A leucine on a helix, just ahead of a pair of arginines, is our landmark on the universal stress protein UspA from Haloferacales. The site runs from there through a loop and along a hydrophobic strand, and our binder is a nanobody. Every structure and outcome here is a model's prediction, untested by experiment.

The target: MAYDRIVVATEGSPCANRGVERAIDLAAESGATVHAVYVVDQGIGRPGDWDIVVERQEAEGEDALDTVGDMGAEAGVEVEKHLRRGQPAEQIVGFTEGIDADLIVMGTCGRSGFDRFRHAGSTTERVLRRSSVPVLAVPPDEST

The starting nanobody: EVQLVESGGGLVQAGGSLRLSCVASGITLSTLQSAWYRQPPGNERDWVATIFRSNPIYADSVKGRFTVSRDNAKNTLYLQMNSLEPEDTATYYCWDFASDIWGQGTLVTVSS

Predicted starting complex, target first:
């Protein structure tokens, strides 16, 4: 099956970068466009320092998306960058449906039980459960 | 305890076939996602194939030669490897998203 539009969700972490690398490899083979998505999670930073936390997340998101753009350019792959706000899994699935994407690629970072269910693993699991589009979850390398 | 146990590896001549199995215990392999990875000698672990629900996804290097499948009744993930090449020599690992664990691996050696 040839891909036309691949969505990759990124957090700017090393674990997320493995998913980005995979998405770019698949896009290079198929001639697909990569749609890099970063979601500012509105449930973080309460209370007292909301504005600062949101601004920091937006800056981190722009940096992460720029990194994906650079990786795409090196591979000859077209990358479109998207900064979204809201619940991460809802935004990833909703964006994917809105552009009729063919595949979602996500890196995973959770290895310990509580951390896996509380944060990064929870978002990936929710996307896997809700998506009607194929999802490729990319685990971290053993060496990490 | 949750375990994944790979088997079916061995020595095979180029052009040959092998079928790898990954049996899960302590968990039920789900419709979410399970995958095969391989680690060539002295190299990093590389992705081979993923099954998401009923949808297989393959690395370019194995597309058309390898088939991933899952038998829920036997709680087992399979990798059918055909037209094997020396470059396929590696230790093959099973990974399951739900448990986020790896098996111990099964060695595949393809001689020319």
């Amino acid at each position: 099956m040839a891909y036309d539009r691949i969505v990759v969700a990124t957090e700017g972490s090393p674990c997320a970068n493995r998913g980005v690398e995979r998405a770019i490899d698949l896009a290079a083979e198929s001639g697909a466009t990569v749609h890099a998505v970063y979601v500012v999670d509105q449930g973080i930073g309460r209370p007292g320092d909301w504005d600062i936390v949101v601004e920091r997340q937006e800056a981190e998101g722009e940096d992460a998306l720029d990194t994906v753009g650079d990786m795409g350019a090196e591979a000859g792959v077209e990358v479109e960058k998207h900064l979204r706000r809201g619940q991460p899994a809802e935004q990833i699935v909703g964006f994917t449906e809105g552009i009729d994407a063919d595949l979602i690629v996500m890196g995973t970072c959770g290895r310990s039980g509580f951390d896996r269910f509380r944060h990064a693993g929870s978002t990936t699991e929710r996307v896997l459960r809700r998506s009607s589009v194929p999802v490729l979850a990319v685990p971290p390398d053993e060496s990490t | 305890e949750v375990q994944l146990v790979e088997s079916g590896g061995g020595l095979v001549q180029a052009g040959g076939s092998l079928r790898l199995s990954c049996v899960a215990s302590g968990i039920t392999l789900s419709t979410l996602q399970s995958a095969w990875y391989r680690q060539p000698p002295g190299n990093e672990r590389d992705w081979v194939a993923t099954i998401f629900r009923s949808n297989p996804i393959y690395a370019d290097s194995v597309k058309g030669r390898f088939t991933v499948s899952r038998d829920n009744a036997k709680n087992t993930l399979y990798l059918q490897m055909n037209s094997l090449e020396p470059e396929d020599t590696a230790t093959y690992y099973c990974w399951d998203f739900a448990s986020d664990i790896w098996g111990q691996g099964t060695l595949v050696t393809v001689s020319s």

Numbering is sequential along each chain, with no antibody scheme. Mutations are always in the binder, and each design is built on, and compared with, the reference: the best design so far.

## Design 1

With T50E+R53Q, computed binding goes down sharply. In the reference, CDR2's Thr50 rests on target Leu136, and Arg53 hydrogen-bonds to the target backbone at Leu128, our landmark, and at Arg129 and Ser131. The variant has no reliable placement. Glutamate may be unwelcome beside a leucine, or glutamine too short for those bonds.

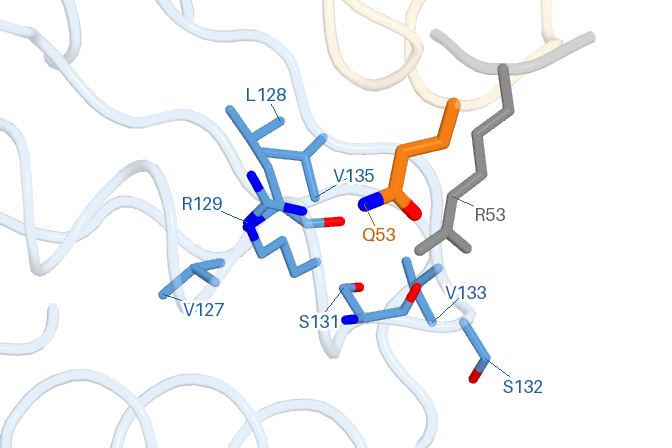
R53Q overlaid on the reference pose near target Leu128, Arg129 and Ser131, with the old side chain gray, the new one orange and target residues blue. Throughout, dashed lines are the polar contacts of just the one model drawn; the discussion ignores those that don't recur across predictions.

## Design 2

T50F+F52L+F97W gives a much lower predicted affinity. Binder Phe52 normally covers target Leu128, Pro134 and Val135, while Phe97, in CDR3, lies against target Thr108, Thr124, Glu125, Leu128 and Ala137. The model now cannot settle on a complex. Leucine may cover too little, or the larger rings at 50 and 97 may crowd the interface.

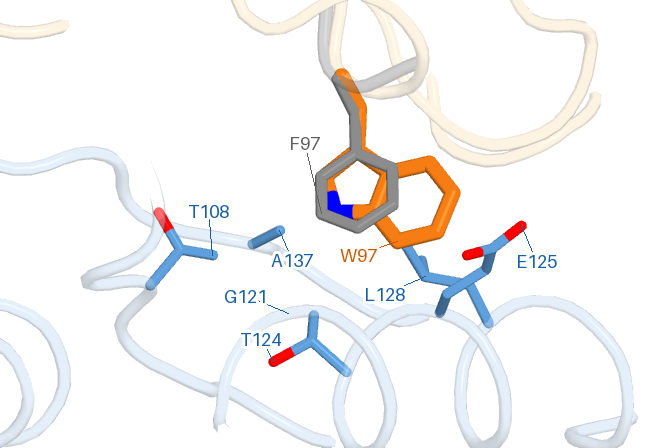
F97W overlaid on the reference pose among target Thr108, Glu125, Leu128 and Ala137.

## Design 3

Q33L+F52L is far less likely to bind, by the model. Gln33, in CDR1, hydrogen-bonds to the target strand's backbone at Val135 and Ala137, which a leucine side chain cannot do. Position 52 again loses its ring. With no dependable pose, either loss could be responsible.

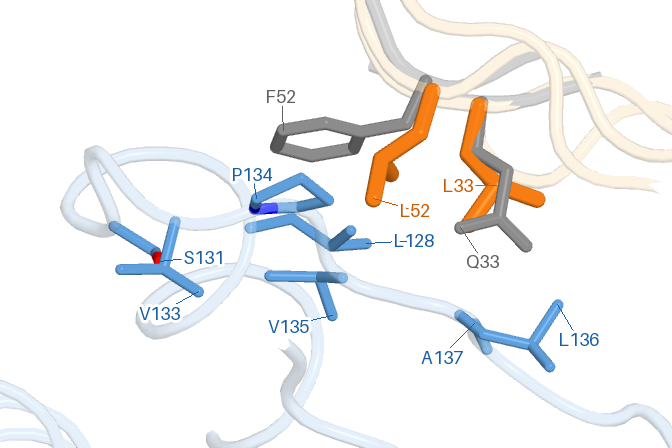
Q33L and F52L overlaid on the reference pose beside target Leu128, Pro134, Val135 and Ala137.

## Design 4

Q33I+R53G+P56T is computed to be strongly unfavorable, and its docking is uncertain. Binder Pro56 has no lasting target contact, though it may shape CDR2. The other mutations remove side chains that bond to the target's backbone, plausibly the greater cost.

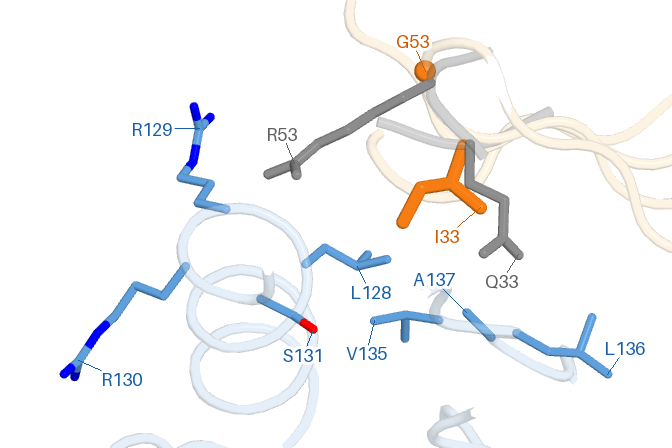
Q33I and R53G overlaid on the reference pose near target Leu128, Arg129, Val135 and Ala137.

## Design 5

With F52W+F97Y, predicted affinity is higher, and this becomes the reference. Trp52 keeps contact with target Pro134 and Val135, extends to Ser131 and Val133, and hydrogen-bonds to the Leu128 backbone. Tyr97 lies against target Thr124, Glu125 and Leu128 and bonds to the Glu125 backbone.

Both rings bring a hydrogen-bond donor that phenylalanine lacks, which may suit this mix of greasy side chains and accessible backbone, though we cannot divide the credit. Elsewhere, binder Gln33 meets target Leu128, and binder Asp46 forms a salt bridge with target Arg22.

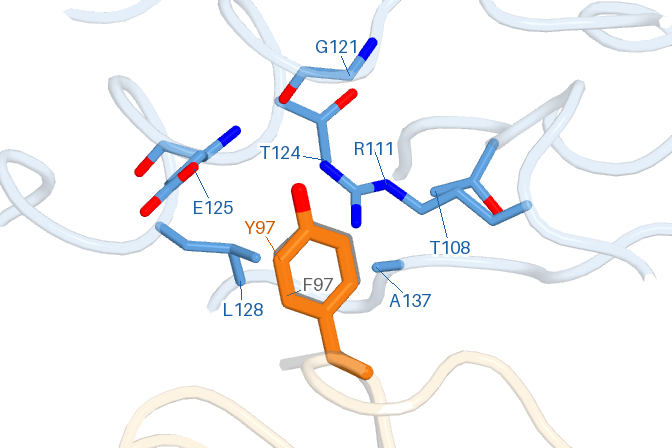
F97Y beside target Thr124, Glu125 and Leu128.

## Design 6

Predicted affinity is much lower for L32F+R53S+D100S. In the reference, CDR1's Leu32 nestles against target Glu125, Leu128 and Arg129, and CDR3's Asp100 bonds to the backbone of target Arg111. No convincing complex emerges. Phenylalanine may be too bulky, and the serines too short to replace the bonds of Arg53 and Asp100.

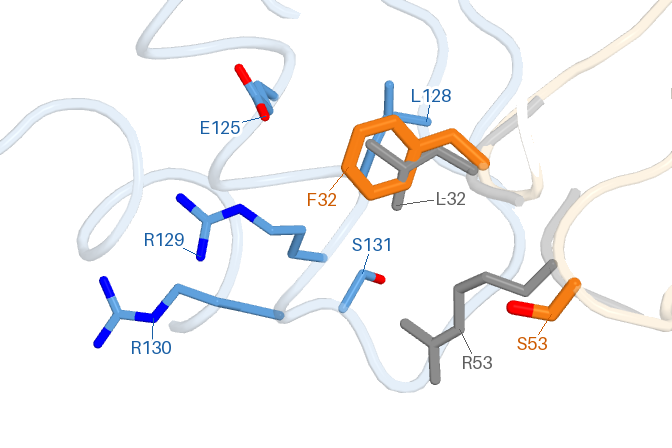
L32F and R53S overlaid on the reference pose near target Glu125, Leu128, Arg129 and Ser131.

## Design 7

For Y97V+S99L, computed binding goes down steeply, leaving no trustworthy pose. Valine gives up the ring and hydroxyl that Tyr97 sets against the target helix. Binder Ser99 has no regular target contact, but leucine could alter CDR3's shape. The contacts cannot tell us which matters.

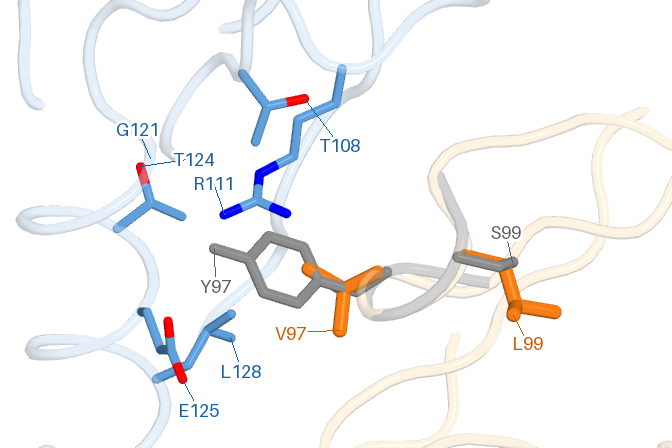
Y97V and S99L overlaid on the reference pose near target Thr124, Glu125 and Leu128.

## Design 8

T50L+A98D is more likely to bind, by the model, so both mutations carry forward. Leu50 touches target Leu136, as threonine did, and may make a better hydrophobic match. Asp98 only grazes target Arg118, where alanine had no steady contact, so charge attraction is a tentative explanation.

Binder Arg45 and Tyr58 also gain hydrogen bonds with target Arg22 and Tyr3, respectively. Binder Gln33 leaves target Leu128, and binder Asp60 no longer sits near the like charge of target Glu29.

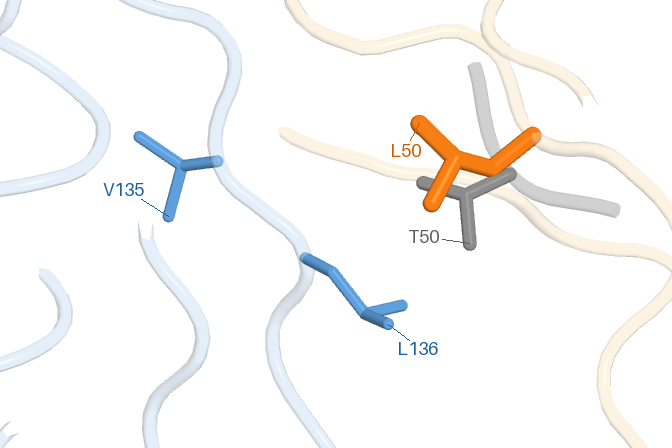
T50L beside target Val135 and Leu136.

## Design 9

With Q33S+L50T+Y97V, computed binding goes up, giving us a new reference. Ser33 trades glutamine's strand hydrogen bonds for contact with target Leu128. The restored Thr50 still meets target Leu136. Val97 touches only target Leu128, giving up tyrosine's wider packing and its bonds to target Arg118 and Glu125.

The new bonds from binder Arg45 and Tyr58 vanish, and binder Asp60 again approaches target Glu29. These contacts do not explain the gain; perhaps smaller side chains seat better together around Leu128. Since Y97V also appears in design 7, its company evidently matters.

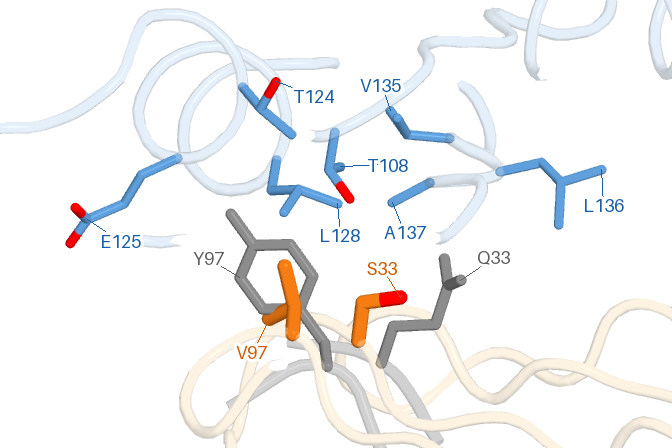
Q33S and Y97V near target Glu125, Leu128, Val135 and Ala137.

## Design 10

W52F+D98L is computed to be highly unfavorable, with no well-defined complex. Phenylalanine loses Trp52's bond to the target Leu128 backbone and may cover less of the loop. Binder Asp98 has no persistent contact in this reference, so any effect of leucine there may be indirect.

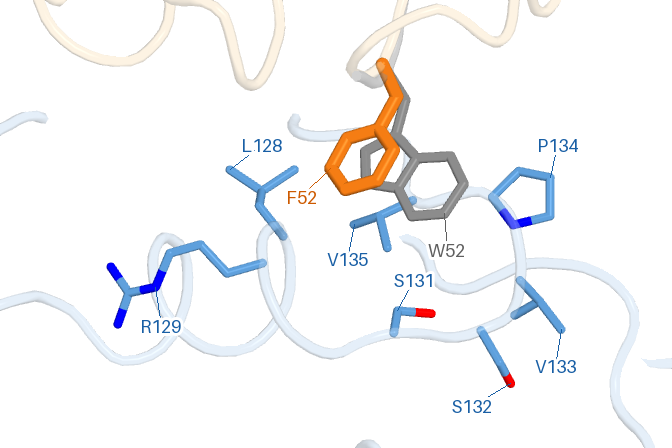
W52F overlaid on the reference pose against target Leu128, Ser131, Val133 and Pro134.

## Design 11

S33Y+R53L leaves the nanobody much less likely to bind, by the model, and its position is unresolved. Tyrosine may crowd the spot where Ser33 meets target Leu128. Leucine cannot replace Arg53's bonds at the end of the target helix, where backbone carbonyls typically welcome a positive donor.

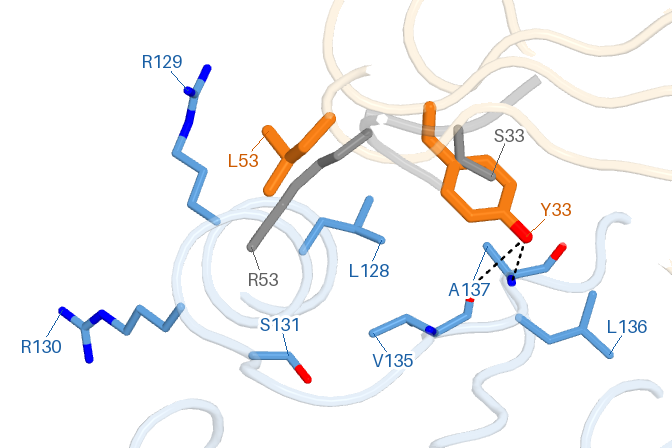
S33Y and R53L near target Leu128, Arg129, Ser131 and Val135.

## Design 12

Under S33F+D98Q, predicted affinity is far lower. Again a ring replaces Ser33 beside target Leu128, and again no credible pose results. Crowding is plausible, but binder position 98 also loses its charge, which could matter even without a stable contact.

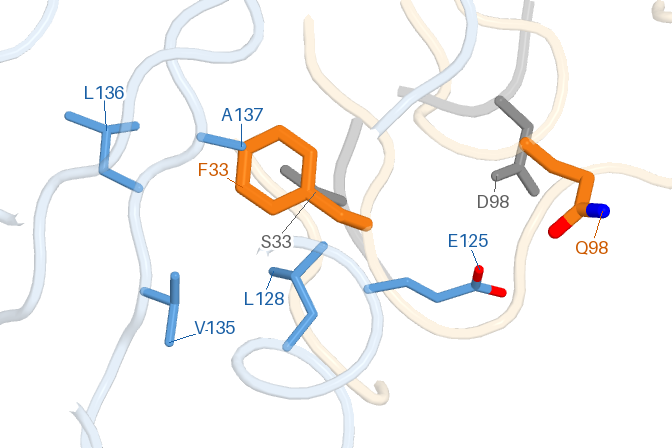
S33F and D98Q near target Glu125, Leu128 and Ala137.

## Design 13

Computed binding goes down heavily with I57F+W95Y. CDR2's Ile57 leans on target Pro134, and CDR3's Trp95 spans target Thr108, Ala137 and Pro139. The variant finds no assured placement. Both substitutes can pack against proline, so shape may be the difficulty: phenylalanine too large, or tyrosine too narrow.

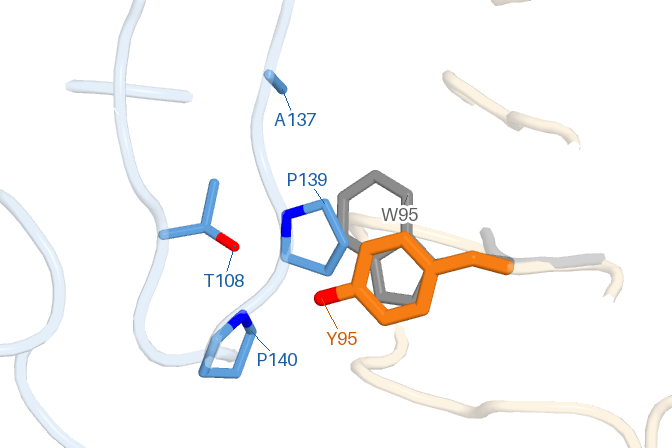
W95Y overlaid on the reference pose beside target Thr108, Ala137 and Pro139.

## Design 14

L32W+W52Y is computed to be very unfavorable, and the pose is doubtful. Tryptophan may overfill Leu32's place against target Leu128 and Arg129. Tyrosine can donate a hydrogen bond, but from a different position than Trp52, so it may miss the target backbone.

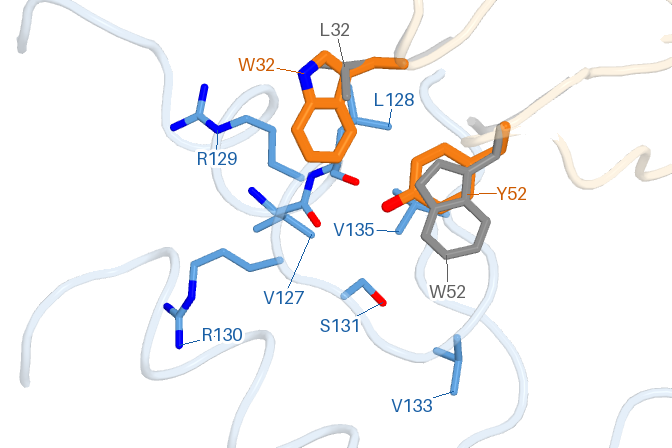
L32W and W52Y overlaid on the reference pose around target Leu128, Arg129 and Val133.

## Design 15

For S33A+W52F, predicted affinity is lower by a wide margin, with no secure docking. Alanine removes only a hydroxyl beside target Leu128, while phenylalanine forfeits Trp52's backbone bond. Together with design 10, this points toward the tryptophan, although neither design isolates it.

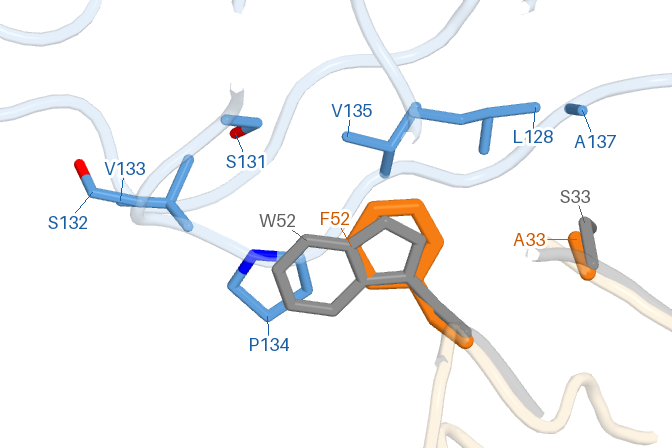
S33A and W52F overlaid on the reference pose near target Leu128, Pro134 and Val135.

## What the target wants

Design 9 is the best overall. It differs from the start by Q33S+F52W+F97V+A98D, with a much higher predicted affinity and a confidently modelled interface.

Its sequence: EVQLVESGGGLVQAGGSLRLSCVASGITLSTLSSAWYRQPPGNERDWVATIWRSNPIYADSVKGRFTVSRDNAKNTLYLQMNSLEPEDTATYYCWDVDSDIWGQGTLVTVSS

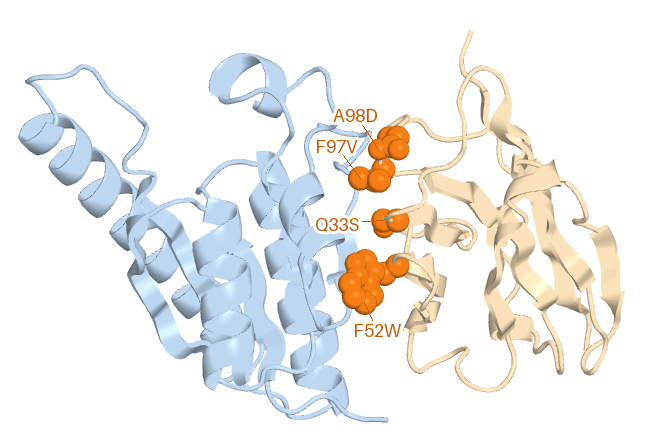
The final complex, with the target pale blue, the binder pale orange and the side chains that differ from the start as orange spheres.

The predictions favor surrounding target Leu128 with modest side chains, binder Leu32, Ser33 and Val97, while Trp52 and Arg53 hydrogen-bond to the nearby target backbone. Trp52 also covers the adjoining loop. Along the target strand and its flanks, they favor uncharged packing: binder Thr50 and Trp47 on Leu136, Ile57 on Pro134, and Trp95, Tyr37 and Trp102 around Pro139. Binder Asp46 supplies a negative partner for target Arg22, and Asp98 stays without a clear role.

The predictions disfavor designs that put rings at binder positions 32 or 33, replace Arg53, or shrink the side chain at 52. Because mutations always come in groups, these are warnings drawn from combinations, and no single substitution is shown to be the cause.